Target, a YqcC-like domain-containing protein from Gammaproteobacteria: MRDSAALAAALQELEGELRQWGLWSLEPPSAAQLASEAPFCADTLAFEQWLQWVFIPQVNQLLATGASLPGPCALRPMGEQAFVHLGRRQTGLLAVLARIDRHASTLVD

Starting nanobody, numbered sequentially along the chain: QVQLQESGGGLVQPGGSLRLSCAASGFTSLILAMSWVRQAPGEGREWVSDIIYQVGVTYYADSVKGRFTIARDNVKNTLYLLMDSLKSDDTAVYYCARVDLDLGGLRTKTYWGQGTQVTVSS

The two are predicted to dock like this:
Amino acid sequence: MRDSAALAAALQELEGELRQWGLWSLEPPSAAQLASEAPFCADTLAFEQWLQWVFIPQVNQLLATGASLPGPCALRPMGEQAFVHLGRRQTGLLAVLARIDRHASTLVD
Amino acid sequence: QVQLQESGGGLVQPGGSLRLSCAASGFTSLILAMSWVRQAPGEGREWVSDIIYQVGVTYYADSVKGRFTIARDNVKNTLYLLMDSLKSDDTAVYYCARVDLDLGGLRTKTYWGQGTQVTVSS
């Protein structure tokens, strides 16, 4: 599907942006951090950690198996808050998050 | 329904070894991590070991490093805890836990087994 390929490409772009700005880590979170009951694991993970260790790999797995997406995401609003410290550098990150939000909404169902 | 079932506990002498198993069945959600947690009589739960499913990285509590090994068999959907050089302080009920992603709420959910007793006595 063309929309599935576009989402996969956007996920690759998101990894590239995170790496470019030093937001990609080598050490995974603990199981306790991942077990947070808060949305986005907001009390235990930085947003970029959640993107790297939870969101990207899980959506890639869903796409690889042909599974439906669970529903729309609101990643751009979270990124606007989380990446304010980057100033203008955040523009590429936010653009990729917005594309992911749009593609995820078209693959629901 | 989803189920985690531990086995392999028992009575063992100090210095001995055991292999615990945790068999997972009925899961359709996306796994993030699995853990072993233990609870000694009259005490709170103590974390023992993690495995982070996507990358296979393992973590251990200081009290068990070098003696315990967490391992998985993805074909059998089974988690193991290989315990060597057992001490009386290792006496506890051992639980496995599984952390999955609930994509509907962008939240994780933790599932627990019923536990298996390990007793290390002289």
């Amino acid at each position: 599907m063309r929309d599935s390929a576009a989402l996969a490409a956007a996920l690759q772009e998101l990894e590239g942006e995170l790496r470019q700005w030093g937001l990609w880590s080598l050490e995974p979170p603990s199981a306790a951090q991942l077990a947070s009951e808060a949305p986005f694991c907001a009390d235990t993970l930085a947003f970029e950690q959640w993107l790297q260790w939870v969101f990207i790999p899980q959506v890639n797995q869903l796409l690889a198996t042909g599974a439906s997406l669970p529903g729309p995401c609101a990643l751009r609003p979270m990124g606007e808050q989380a990446f304010v410290h980057l100033g203008r550098r955040q523009t590429g990150l936010l653009a990729v998050l917005a594309r992911i939000d749009r593609h995820a909404s078209t693959l629901v169902d | 329904q989803v189920q985690l079932q531990e086995s392999g506990g028992g009575l063992v002498q100090p210095g001995g070894s055991l292999r615990l198993s945790c068999a997972a069945s009925g899961f359709t959600s996306l796994i993030l991590a699995m853990s072993w947690v233990r609870q000694a009589p009259g005490e709170g739960r103590e974390w023992v070991s993690d495995i982070i499913y996507q990358v296979g990285v393992t973590y251990y509590a200081d009290s068990v490093k070098g003696r315990f090994t967490i391992a998985r068999d993805n074909v059998k959907n089974t988690l193991y805890l290989l315990m060597d050089s057992l001490k009386s302080d290792d006496t506890a009920v051992y639980y496995c836990a599984r952390v999955d992603l609930d994509l509907g709420g962008l939240r994780t959910k933790t599932y627990w087994g019923q536990g298996t007793q390990v007793t290390v006595s002289s």

All structures and binding effects here are computed predictions, with no experimental measurements behind them.

## Step 1: D50T

The starting nanobody serves as the template. Its D50, in CDR2, rests against target A31 and hydrogen-bonds to that residue's backbone. With threonine in its place, predicted binding is much weaker. No reliable pose emerges, but the shorter, neutral side chain probably cannot reproduce the carboxylate's bond.

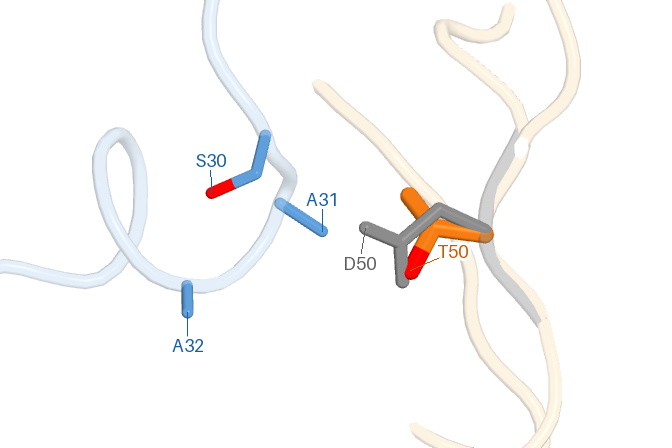
D50T laid onto the template's pose, with the old side chain in gray, the new one in orange and target S30, A31 and A32 in blue. Dashes in these pictures mark polar contacts in a single prediction; a bond that most other predictions lack is treated as absent in the text.

## Step 2: V55I

This swap adds one carbon to CDR2 residue V55, which lies against target P28 and W53. The modelled interface deteriorates. The variant's placement is uncertain, though valine may already fill the available space.

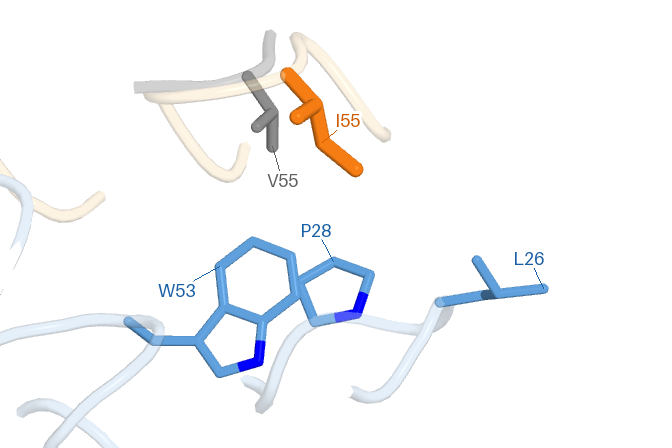
V55I beside target L26, P28 and W53.

## Step 3: T108I

In CDR3, T108 touches target L34 and hydrogen-bonds to the backbone of L34 and S36. Isoleucine here gives weaker predicted binding and no dependable pose. It retains threonine's branched shape but lacks the hydroxyl, so lost hydrogen bonding is a likely cost.

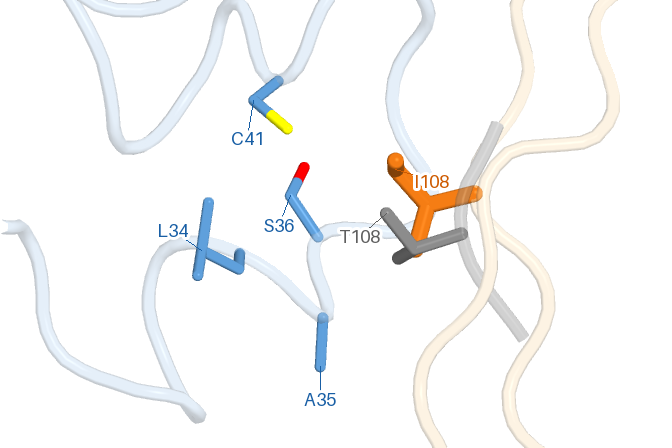
T108I near target L34, A35, S36 and C41.

## Step 4: I31N

CDR1 residue I31, which has no consistent contact with the target, becomes a polar asparagine. The modelled interface deteriorates sharply, leaving the pose unresolved. Target contacts do not explain this; isoleucine might help hold the binder's own loop in shape.

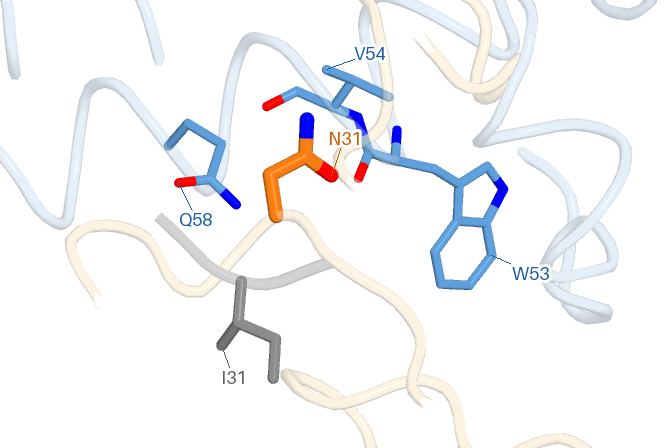
I31N overlaid on the template's pose, with target W53, V54 and Q58.

## Step 5: G104L

Leucine replaces G104, a CDR3 residue that only grazes target P70. Predicted binding is weaker. There is no trustworthy pose to inspect, but the loop may need glycine's flexibility or small size.

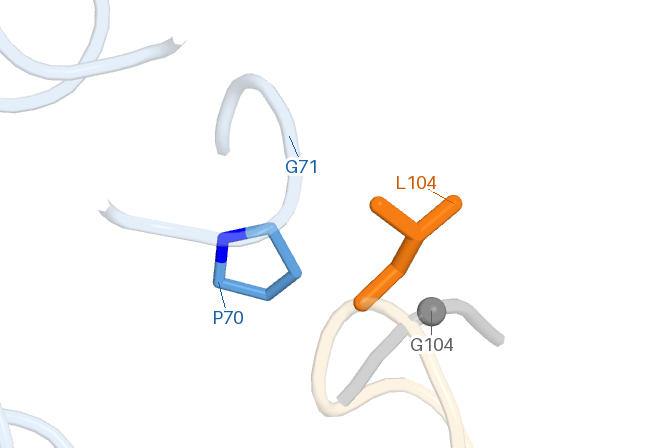
G104L next to target P70 and G71.

## Step 6: T108F

Binder T108, bonded to the backbone of target L34 and S36, now becomes phenylalanine. The result is far weaker predicted binding, with no settled placement. Beyond removing the hydroxyl, the swap probably forces too much bulk against the target backbone.

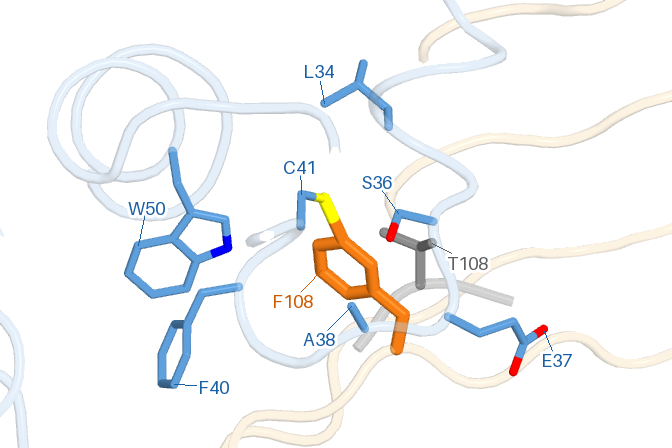
T108F among target residues including L34, S36, F40 and W50.

## Step 7: I52M

I52 in CDR2 nestles against target P28, S30 and L34. When methionine takes over, the modelled interface deteriorates and the pose becomes uncertain. Both residues are hydrophobic, which suggests that isoleucine's compact, branched shape matters.

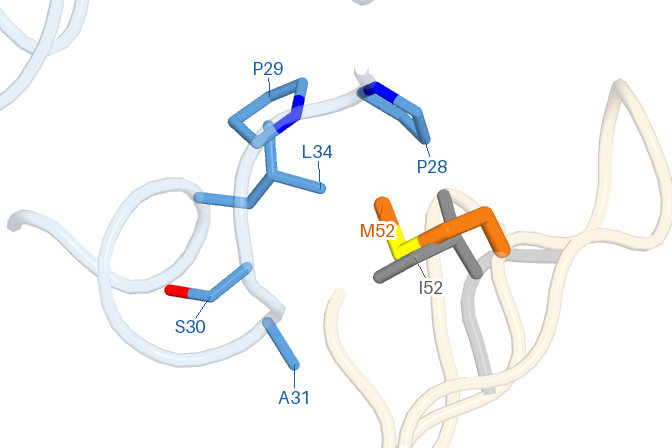
I52M facing target P28, S30, A31 and L34.

## Step 8: L106Y

Tyrosine replaces CDR3 residue L106, which contacts target F40 and W50 and shares a backbone-to-backbone hydrogen bond with F40. Predicted binding is much stronger, and this variant becomes the template.

Y106 lies against target W50, F55, P70 and C73 and hydrogen-bonds to the backbone of G71. Elsewhere, binder L30 shifts from target Q58 to P57, and the backbone of binder G105 bonds to Q58. Tyrosine probably suits this patch because its ring covers nonpolar surface while its hydroxyl reaches exposed backbone.

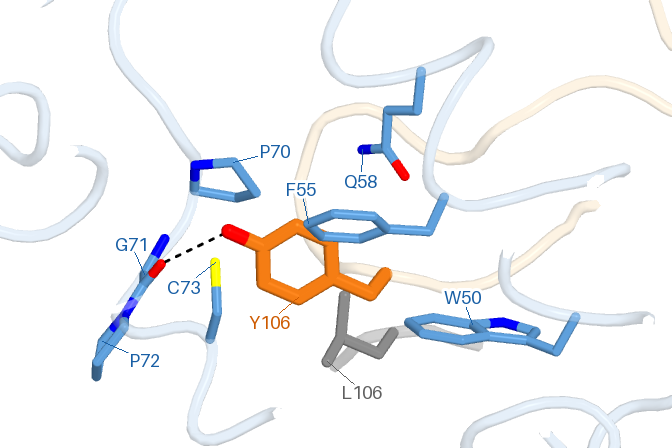
L106Y with target W50, F55, P70, G71 and C73.

## Step 9: D50G and T108W

Two swaps enter the Y106 template together. Glycine replaces D50, the partner of target A31, and tryptophan replaces T108, which here bonds to the target's L34 backbone and touches L34 and V54. The modelled interface deteriorates severely, and no credible pose remains. Either the missing carboxylate or the bulky ring could be responsible, and this step cannot separate them.

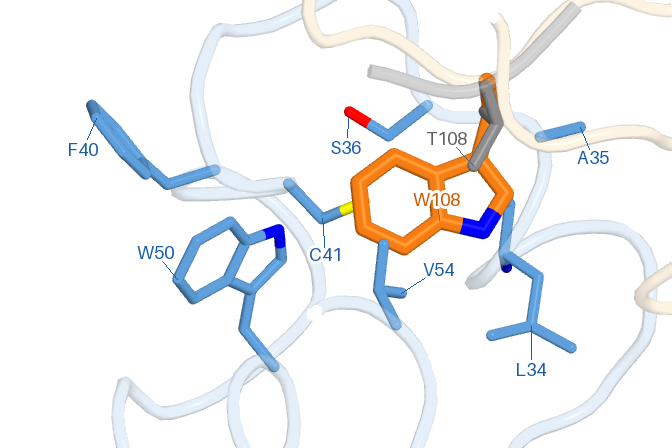
T108W laid onto the template's pose near target L34, S36, W50 and V54.

## Step 10: D50L

Binder D50, still bonded to the backbone of target A31, changes alone to leucine. Predicted binding weakens greatly, and the new contacts cannot be assigned. Leucine branches much as aspartate does but has no polar tip, pointing to a need for the carboxylate's chemistry.

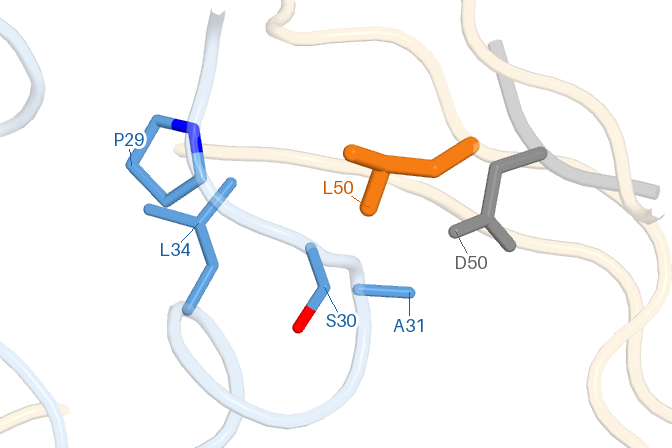
D50L beside target P29, S30, A31 and L34.

## Step 11: V55I

Isoleucine again replaces binder V55 against target P28 and W53, this time with Y106 present. Predicted binding comes out weaker. I55 touches the same two residues, so the contacts offer no explanation, although a snug fit around valine would agree with step 2.

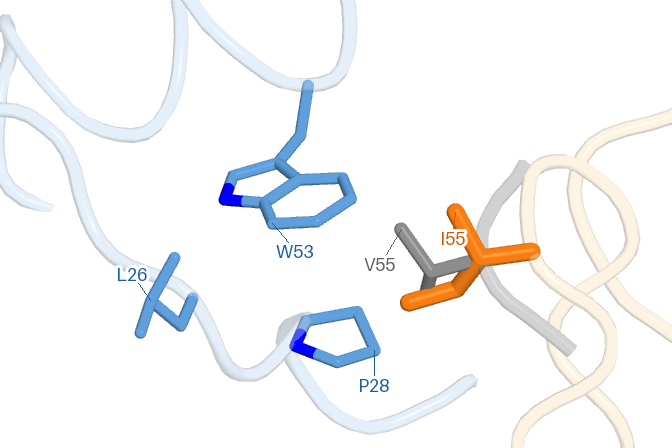
V55I in the Y106 template, with target L26, P28 and W53.

## Step 12: Q54I

Q54 in CDR2 leans on target W53 and P57 and hydrogen-bonds to the W53 backbone. On swapping it for isoleucine, the modelled interface deteriorates. I54 keeps only the P57 contact, presumably because it lacks the reach and the amide that engage W53.

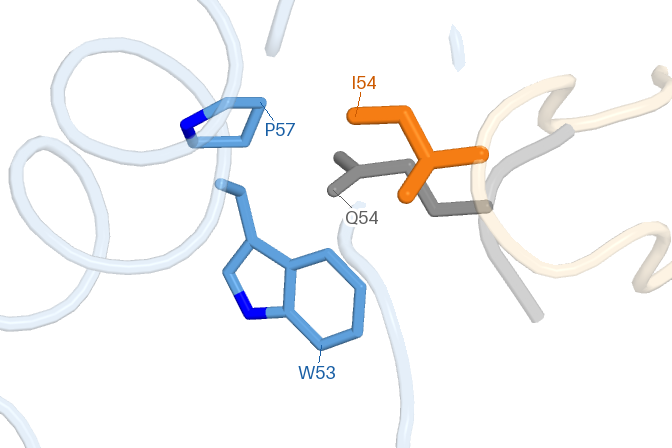
Q54I alongside target W53 and P57.

## Step 13: G105V

Valine replaces G105 in CDR3, whose backbone hydrogen-bonds to target Q58. The variant has weaker predicted binding. V105 loses that bond and merely brushes target P39, while binder Y106 lets go of target F55 and P70. In CDR1, L30 moves from target P57 to Q58 and L62, and the backbone of binder I31 bonds to Q58. A branched side chain seems to disturb how CDR3 seats the binder.

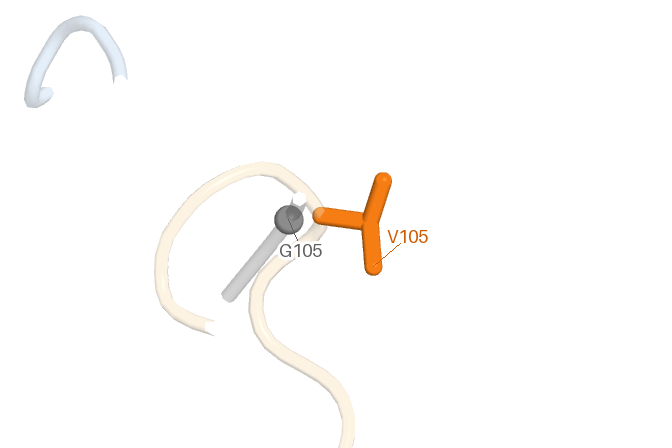
G105V, with the template laid onto the variant's pose and no target residue near enough to draw.

## Step 14: L30F and L101H

Two binder leucines change together: L30 in CDR1, touching target P57 and Q61, and L101 in CDR3, touching target V54, P57 and Q58. The modelled interface improves, and both swaps join Y106 in the template.

F30 spans target P57, Q58 and Q61. H101 contacts target V54 and Q58, bonding to Q58 through both backbone and side chain. Binder L32 gains target L34 and V54, and binder I52 gains L34. In exchange, binder G105 loses its bond to Q58, and Y106 leaves target F55 and P70. Broader coverage of the helix and a polar partner for Q58 could each help, but neither swap is tested alone.

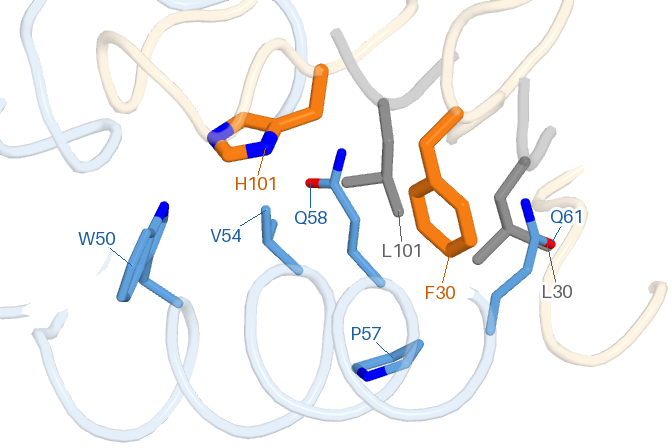
L30F and L101H around target W50, V54, P57, Q58 and Q61.

## Step 15: T108S

Serine trims a methyl group from binder T108, which touches target L34 and bonds to the backbone of L34 and S36. Predicted binding is stronger, so the template takes on S108.

The new residue keeps the L34 bond, drops the one to S36 and rests on target A35, while binder V99 loses contact with L34. Given the isoleucine and phenylalanine results, a small hydroxyl-bearing side chain probably fits most easily this close to the target backbone.

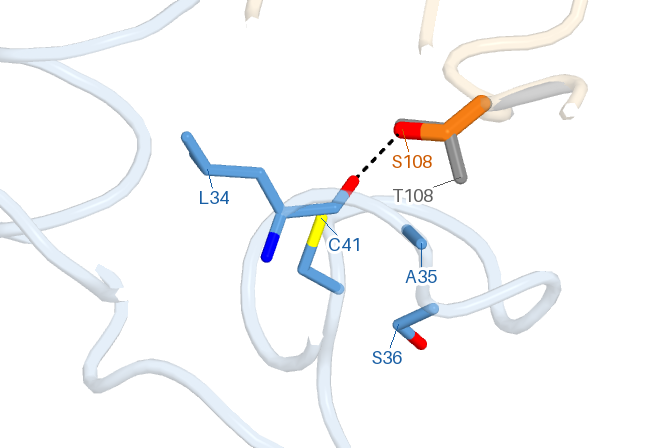
T108S by target L34, A35, S36 and C41.

## Step 16: I52F

Phenylalanine takes the place of binder I52 against target P28, S30 and L34. The modelled interface deteriorates. F52 keeps those partners and adds target P29, and binder V99 regains L34, but binder V55 loses both P28 and W53. The ring may gain its extra contact by displacing its CDR2 neighbour.

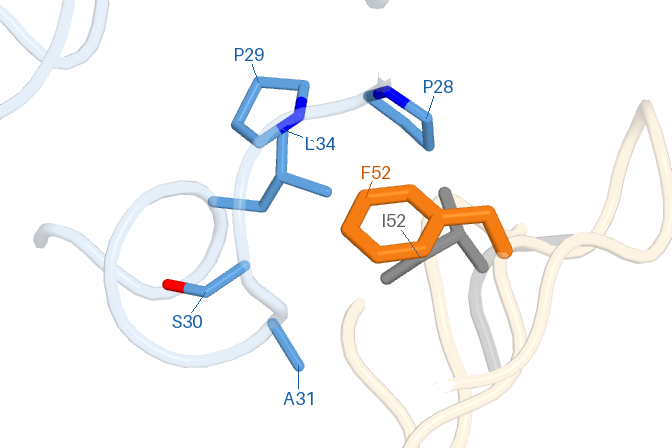
I52F with target P28, P29, S30 and L34.

## Step 17: I52M

Methionine is tried in the current template, where I52 still meets target P28, S30 and L34. Predicted binding is again weaker. M52 trades target L34 for A31, and binder Q54 loses target P57. As with phenylalanine, a longer side chain appears to unsettle nearby CDR2 packing.

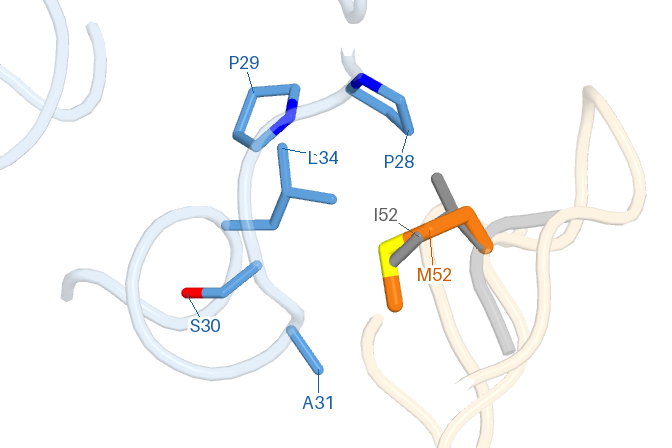
I52M in the S108 template, near target P28, S30, A31 and L34.

## Step 18: V99I

V99 in CDR3, in contact with target A35, grows to isoleucine. Predicted binding is essentially unchanged, and the template keeps valine. I99 reaches target L34 as well as A35, suggesting that there is room for the added carbon but little to gain from it.

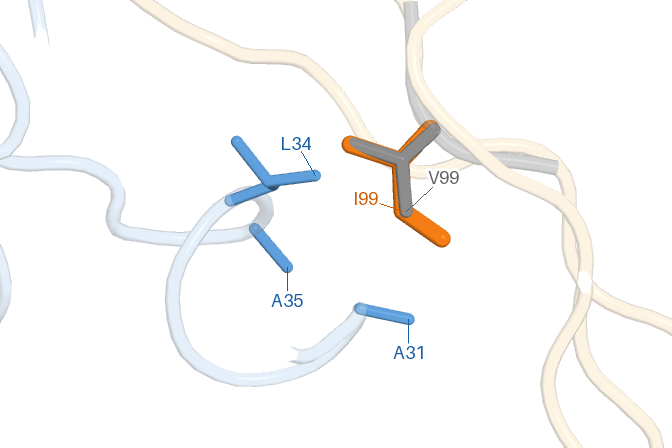
V99I beside target A31, L34 and A35.

## Step 19: D50W

Tryptophan replaces binder D50, which touches target A31 and bonds to its backbone. The modelled interface deteriorates drastically, with no reliable pose. Loss of the carboxylate is the likely common cause at this position, perhaps compounded here by crowding.

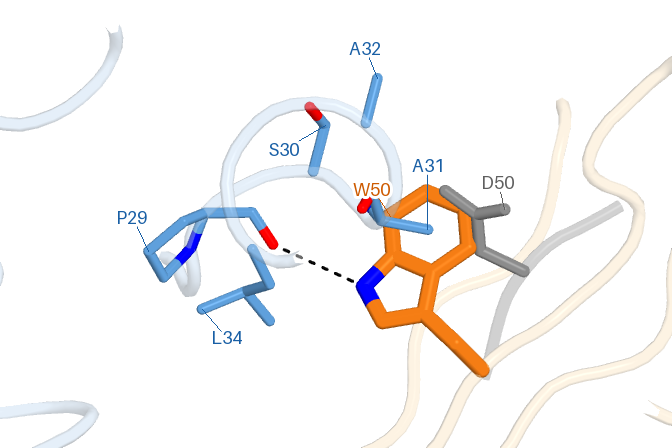
D50W near target P29, S30, A31, A32 and L34.

## The final template

The best-ranked design carries L30F, L101H, Y106 in place of leucine and S108 in place of threonine, and its predicted binding is much stronger than that of the starting nanobody.

Final sequence: QVQLQESGGGLVQPGGSLRLSCAASGFTSFILAMSWVRQAPGEGREWVSDIIYQVGVTYYADSVKGRFTIARDNVKNTLYLLMDSLKSDDTAVYYCARVDHDLGGYRSKTYWGQGTQVTVSS

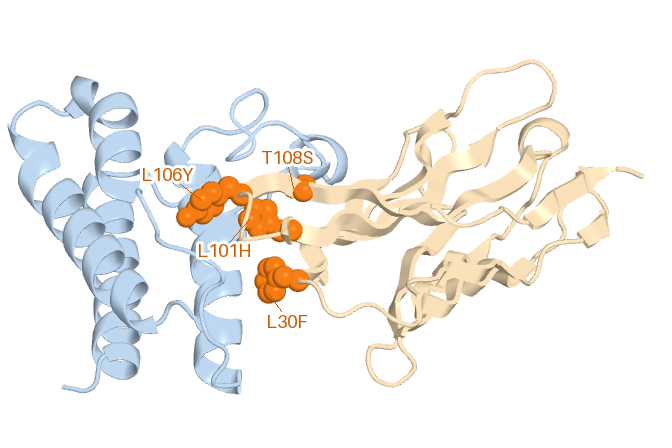
The whole final complex, with the target in pale blue, the binder in pale orange and the side chains that differ from the start as orange spheres.

## What the predictions favor

In CDR3, the predictions favor tyrosine at 106, the source of the largest gain. In the confidently modelled final complex, it rests on target F40 and W50 and bonds to the backbone of F40 and P72. Position 108 does best with a small hydroxyl-bearing residue facing the target's L34 backbone. Around target V54 to Q61, the favored pair is an aromatic F30 with a hydrogen-bonding H101.

In CDR2, they favor aspartate at 50 for the backbone of target A31, compact branched hydrophobes at 52 and 55 around target P28, and glutamine over isoleucine at 54.

The swaps to avoid, on these predictions, are those that remove the binder's D50 carboxylate, put a large hydrophobe at 108, lengthen I52 or V55, add bulk at G104 or G105, or turn I31 into asparagine.